User: The target is the GspE N-terminal domain-containing type II secretion protein of Oleomonas cavernae: MPGEPVAADRISAYFLRERRAVPVALDDETLTVAVVDPFDATVVDGLRLAARRRVAVEVATASDIEEALARLYAAPGQRPAPSTATPLNSTSPNCVSGPATRR

The starting design is an 80-residue minibinder: SPYIYRGGEVIPMPDGGLTIIMEIEQGPIVIRAKNPSPSDVRRFIREFRRDLRELRDNPISARPLRRAIRRLERFLRRLQ

Predicted structure:
């Protein structure tokens, strides 16, 4: 497992926790990711799009992945992923006006 | 939902590891297991069999899935 987050500016910690994946290396050609379930297409497709690289997966135990996620991405106050929610979300005007939802 | 497969290779590595390369619609996927246990290999076989059951009416995907399964079964026998 890496000593510090890999590709953290490209891949949200929320995604990594939900899918139980840990990026372990990124070079010009390949993103290498440790995963519990290499057959989860959502993980591989999301990583390919985010990194625009070939994706190589290494199989790891759930214990190793969960320990790495806790160490690398759970520092208090460190950095929530910028979120998912973001820009589109709540901030939409509609939650202001209206009670309504007109609903 | 399962990948749609178009090709694949199962490659035993000299160090005892296993590399699986499956070609899917979005590009190839490479799975590396550095020190696969028999249960890891059985899990790979189960997952490919699951995909094969869903894709058995698609001959393009069924052929590489069957081949990968047979190669994994051969690899498993060498571990045991």

How does it sit?

Reply: The structures and binding effects here are all predicted, not measured. The binder's third strand pairs with a target strand, Val30 and Arg32 making backbone hydrogen bonds to target Val57 and Val59. The binder's Tyr3, Ile31 and first-helix residues Phe44, Glu47 and Phe48 surround Phe39, on a target loop.

User: The first trial changes proline 28 to aspartate, glutamate 47 to lysine and phenylalanine 48 to proline. Pro28's backbone hydrogen-bonds to target Arg48, and the other two touch target Phe39. Would this tighten or loosen the grip?

Reply: Loosen it, by prediction, with no reliable pose emerging. Proline may disrupt the helix, though the three changes can't be separated.

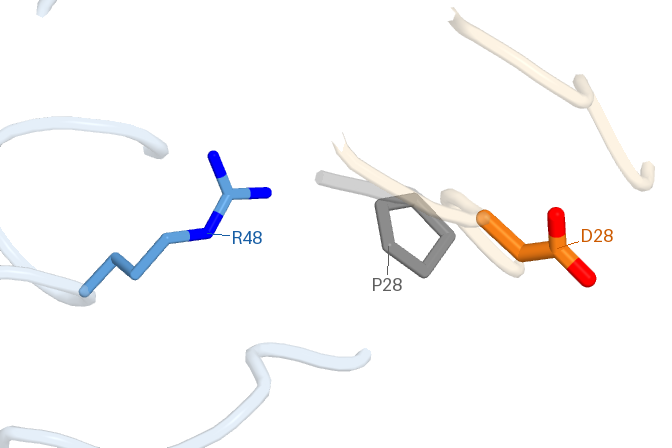
Proline 28 to aspartate near target Arg48, with the old side chain gray, the new one orange and the target blue. Here and below, any dashes link polar atoms that lie close in one sampled model; the text counts only contacts that most of the models share.

User: Can you tell me whether tyrosine 3 to phenylalanine, isoleucine 29 to leucine and serine 39 to alanine improve or worsen binding? Tyr3 touches target Phe39 and Ala41, Ile29 touches target Val44, and the helical Ser39 has no lasting contact.

Reply: They improve predicted binding, making this the best design so far. Phe3 keeps only Ala41, and neither Leu29 nor Ala39 holds a contact, so the contacts don't explain the gain.

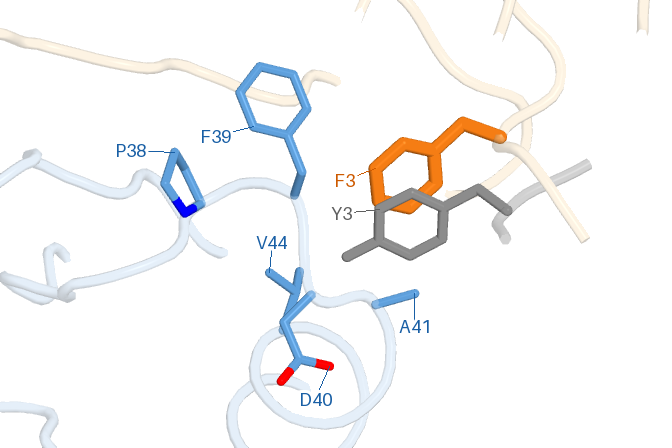
Tyrosine 3 to phenylalanine near target Phe39, Ala41 and Val44.

User: Tell me whether phenylalanine 44 to asparagine affects binding. The ring rests on target Phe39 and Val59.

Reply: It seems to: predicted binding weakens sharply, and the binder's placement becomes uncertain. A small polar amide probably can't replace the ring between these hydrophobic residues.

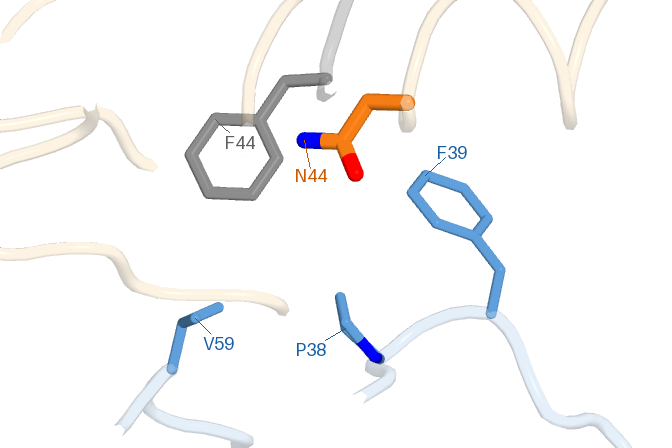
Phenylalanine 44 to asparagine near target Pro38, Phe39 and Val59.

User: Classify leucine 29 to lysine as affinity-enhancing, affinity-reducing or neutral. This third-strand leucine currently holds no contact.

Reply: Affinity-reducing, as modelled, with no dependable pose. The position lies near target Val44 and Val57, nonpolar surroundings where a charge is probably costly.

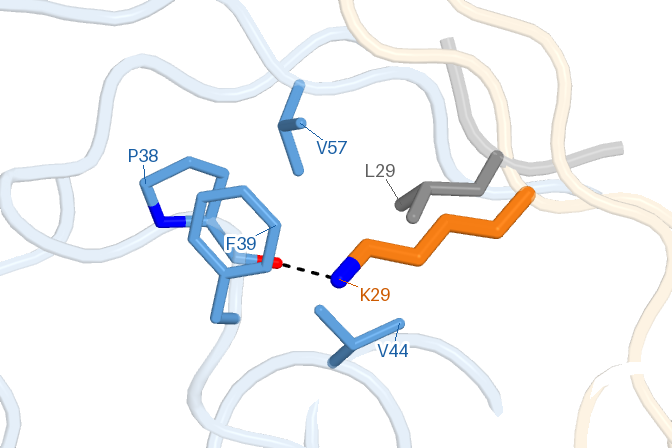
Leucine 29 to lysine near target Phe39, Val44 and Val57.

User: Rate proline 2 to glycine, isoleucine 24 to leucine and aspartate 40 to leucine: helps, hurts or neutral? None of the old residues keeps hold of the target.

Reply: Helps, in the predictions, and all three are kept. Gly2 grazes target Ala41, Leu24 stays out of contact, and Leu40, on the first helix, meets target Val59. Phe3 regains target Phe39, while Ile31 loses it, Phe44 loses Val59, and Arg43 loses a hydrogen bond to target Val36's backbone. Replacing a charge with leucine beside a valine may contribute, but that change isn't isolated.

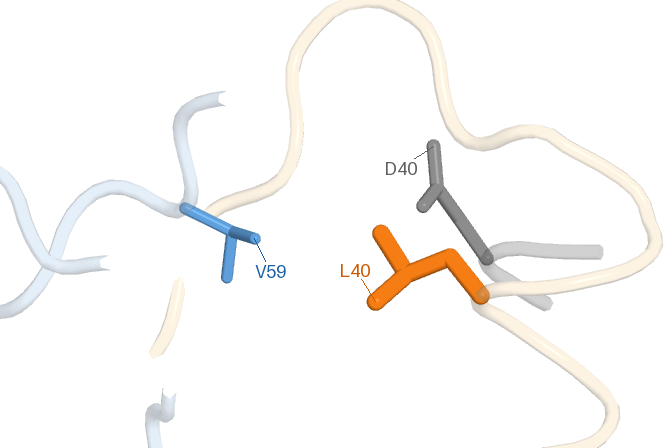
Aspartate 40 to leucine near target Val59.

User: Would glutamine 26 to isoleucine, arginine 32 to tyrosine and phenylalanine 44 to tyrosine tighten or loosen the grip? Gln26, in a loop, brushes target Asp45 and Arg48, Arg32 pairs with the target strand, and Phe44 now touches target Pro38 and Phe39.

Reply: The predicted grip is much looser, and no clear pose forms. Burying a hydroxyl at position 44 could be unfavorable, but either other change may be responsible.

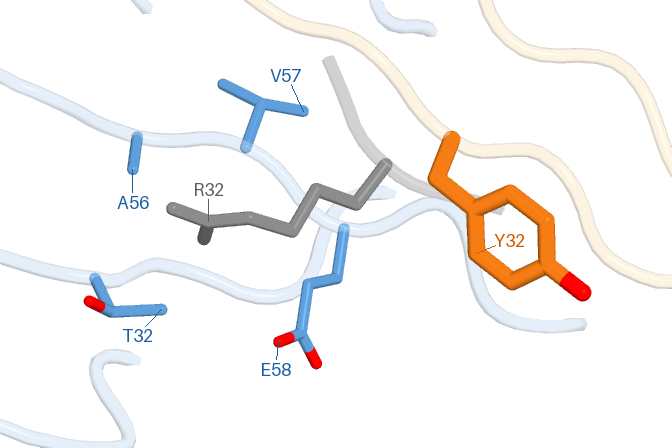
Arginine 32 to tyrosine near target Thr32, Val57 and Glu58.

User: Do leucine 29 to tyrosine, isoleucine 31 to alanine and arginine 32 to valine improve or worsen binding? Leu29 now rests on target Val44 and Val55, Ile31 on target Pro38 and Val57, and Arg32 bonds to the target backbone.

Reply: They greatly worsen computed binding, leaving no trustworthy pose. Tyrosine may crowd the interface while alanine leaves a cavity, though their shares are unknown.

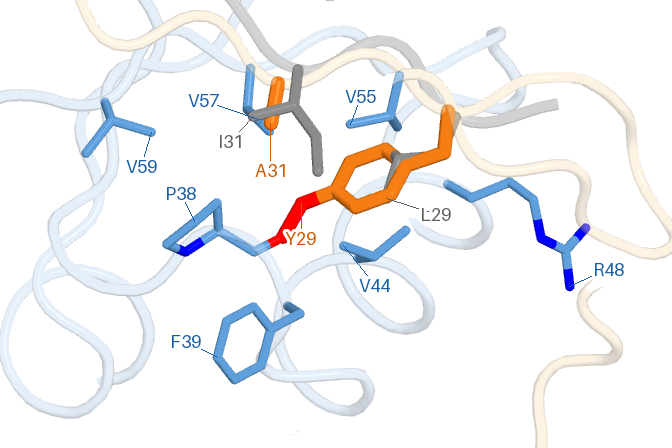
Leucine 29 to tyrosine and isoleucine 31 to alanine near target Pro38, Val44, Val55 and Val57.

User: Tell me whether valine 30 to leucine, leucine 40 to phenylalanine and phenylalanine 44 to tryptophan affect binding. Val30 touches target Ala56 and bonds to Val57, Leu40 touches target Val59, and Phe44 touches target Pro38 and Phe39.

Reply: They seem to: predicted binding falls steeply, without a convincing pose. All three side chains grow, so together they may overfill the interface.

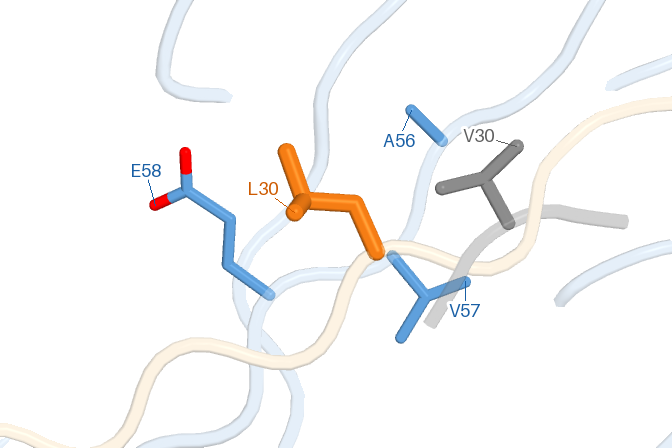
Valine 30 to leucine near target Ala56, Val57 and Glu58.

User: How would you classify proline 28 to isoleucine, valine 30 to leucine and glutamate 47 to methionine? The originals contact target Arg48, Ala56 and Val57, and Phe39, respectively.

Reply: Strongly affinity-reducing, by prediction. Leu30 and Met47 preserve the old contacts, and Ile31 and Phe44 regain target Phe39 and Val59, respectively. But Ile28 loses the Arg48 hydrogen bond and only skims target Val55. Proline may hold the backbone in shape for that bond, although leucine's weaker preference for strands could also matter.

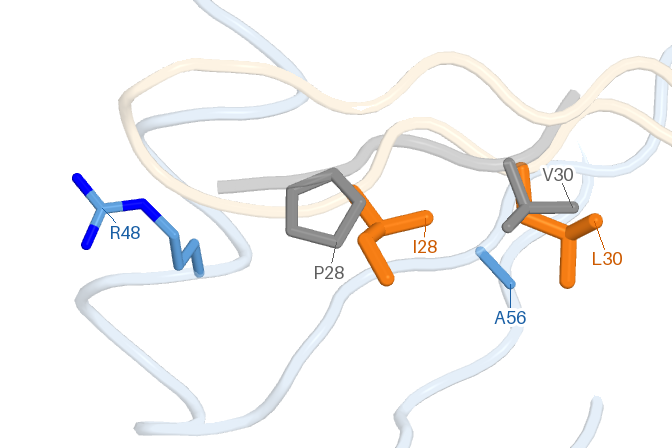
Valine 30 to leucine and proline 28 to isoleucine near target Ala56 and Arg48.

User: Rate leucine 29 to valine. The leucine sits against target Val44 and Val55.

Reply: About neutral, as computed, so leucine stays. Val29 lightly touches target Val44, Arg48, Val55 and Val57, and Val30 loses target Ala56. Unlike lysine, valine keeps the site nonpolar, which may be enough.

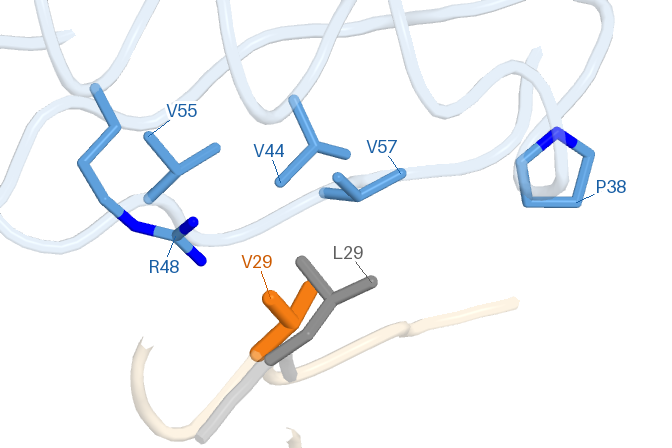
Leucine 29 to valine near target Val44, Arg48, Val55 and Val57.

User: Would phenylalanine 48 to methionine tighten or loosen the grip? This ring now only brushes target Phe39.

Reply: Likely neither, the predictions say, and it isn't carried forward. Met48 holds no contact, while Phe3 picks up target Val44. So marginal a ring probably has little to lose.

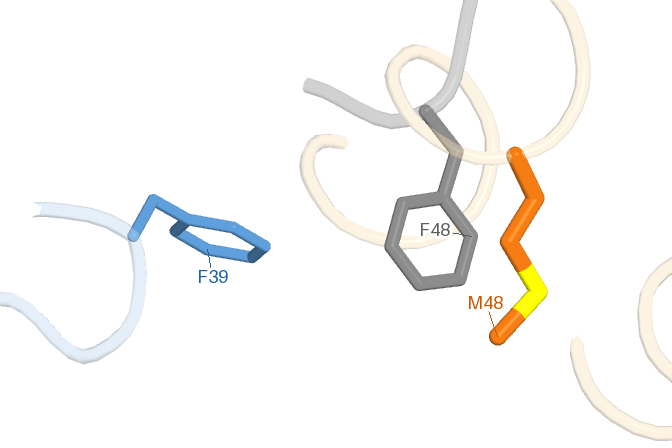
Phenylalanine 48 to methionine near target Phe39.

User: Does arginine 43 to phenylalanine improve or worsen binding? This first-helix arginine forms a salt bridge with target Asp37.

Reply: It improves modelled binding and joins the best design so far. Phe43 lies against target Phe39, as does Ser1, while Phe3 reaches target Val44 and Phe44 regains target Val59. Tighter hydrophobic packing plausibly outweighs the lost salt bridge.

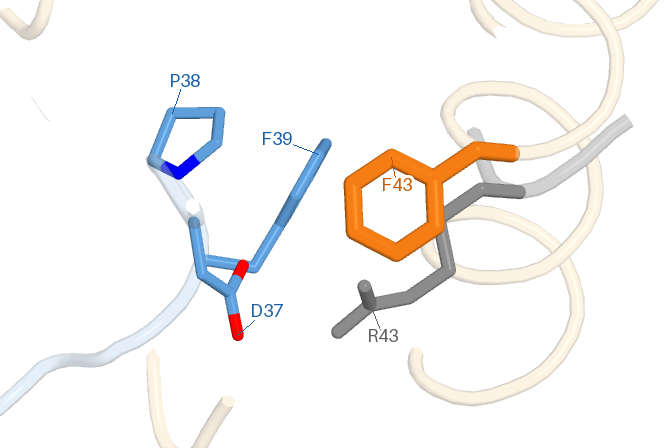
Arginine 43 to phenylalanine near target Asp37, Pro38 and Phe39.

User: Tell me whether valine 30 to threonine, proline 64 to alanine and leucine 72 to valine affect binding. Val30 touches target Ala56 and bonds to Val57, while the others, in the second helix, have no regular target contact.

Reply: They seem to: predicted binding improves, and all three carry forward. Thr30 keeps both contacts and adds a backbone hydrogen bond with target Val55, which Leu29 also touches. Ala64 and Val72 remain out of contact. Threonine's branched shape suits strands and may extend the pairing, but the helix changes could help through the fold.

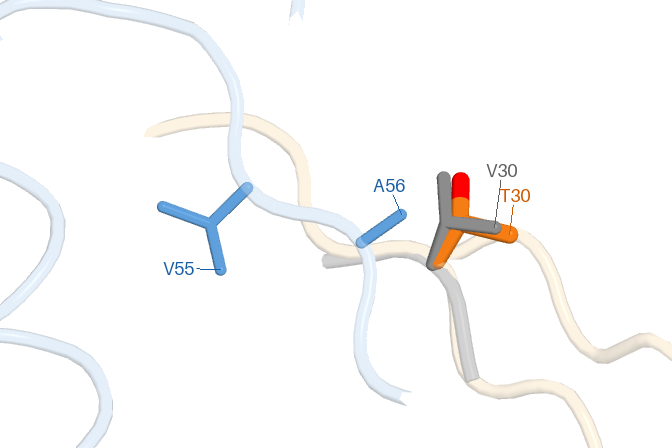
Valine 30 to threonine near target Val55 and Ala56.

User: Classify proline 28 to phenylalanine, phenylalanine 43 to tyrosine and glutamate 47 to aspartate. Pro28 bonds to target Arg48 and now touches Arg54, and the other two touch target Phe39.

Reply: Predicted to be heavily affinity-reducing, with no credible pose. Losing the proline may again matter, as may an added hydroxyl or a shortened acid beside that target ring.

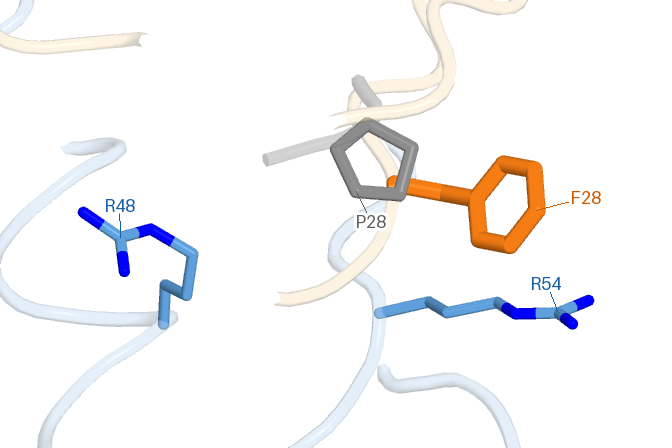
Proline 28 to phenylalanine near target Arg48 and Arg54.

User: Rate isoleucine 21 to asparagine. This second-strand residue has no sustained target contact.

Reply: Helps, by prediction, and is kept. Asn21 makes no contact either, and Phe43 slips off target Phe39, so the contacts don't account for the improvement.

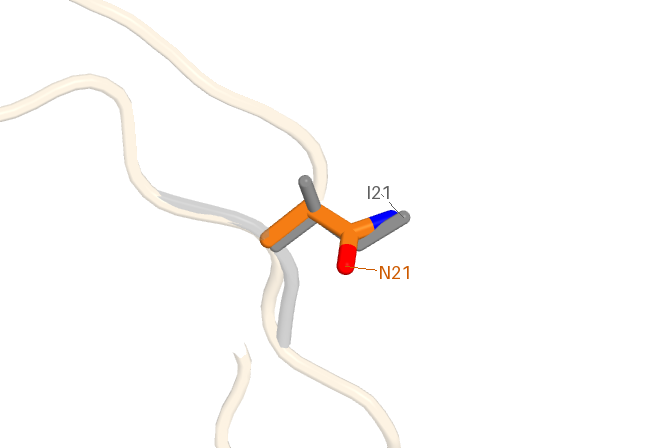
Isoleucine 21 to asparagine, with no target residue near enough to draw.

User: Would proline 28 to glutamine, alanine 33 to aspartate and leucine 40 to phenylalanine tighten or loosen the grip? Pro28 engages target Arg48 and Arg54, Ala33 grazes target Val59, and Leu40 rests on it.

Reply: Loosen it greatly, as modelled. Asp33 and Phe40 both meet target Val59, Phe40 adds Pro38, and Phe3 and Phe43 regain target Val44 and Phe39, respectively. But Gln28 only brushes target Arg48, Arg54 and Val55, both Gly27 and position 28 lose their backbone bonds to Arg48, and Ile31 loses target Phe39. Those losses, or a charge against valine, may outweigh the added packing.

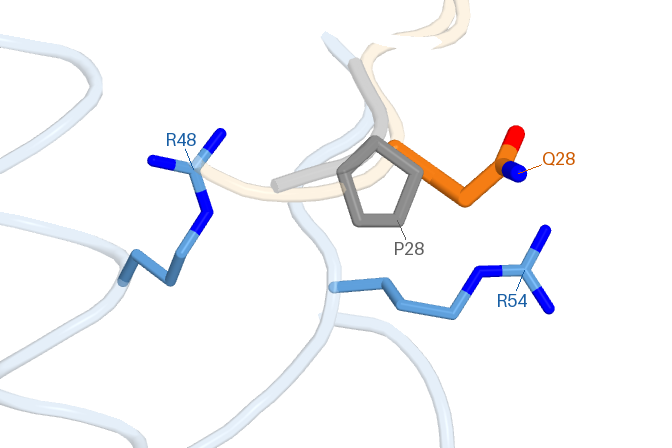
Proline 28 to glutamine near target Arg48 and Arg54.

User: Which design is best overall?

Reply: The one completed by isoleucine 21 to asparagine. It has a confidently modelled interface and is predicted to bind far better than the start: SGFIYRGGEVIPMPDGGLTINMELEQGPLTIRAKNPSPALVRFFIREFRRDLRELRDNPISARALRRAIRRVERFLRRLQ

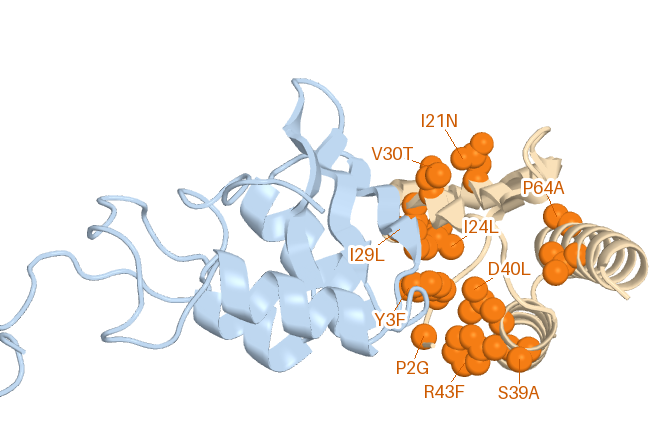
The final complex, with the target pale blue, the binder pale orange and side chains that differ from the start as orange spheres.

User: What does this target want from a binder?

Reply: The predictions favor a strand pairing with target Val55, Val57 and Val59 through Thr30 and Arg32, with Arg32 also forming a salt bridge to target Glu58. Just before them, Gly27 and Pro28 offer their backbone to target Arg48. Every variant replacing that proline fares worse, though each carries other changes.

They also favor hydrophobic cover for target Pro38, Phe39 and the nearby valines: leucine or valine at binder position 29, isoleucine at 31, leucine at 40, and phenylalanine at 3 and 44. Phenylalanine beats arginine at 43, though its own contact doesn't persist, and 48 tolerates methionine.

The clearest things to avoid are lysine at 29 and asparagine at 44. With less certainty, the predictions also disfavor enlarging several interface side chains at once, shrinking Ile31, replacing Arg32, or putting proline into the first helix.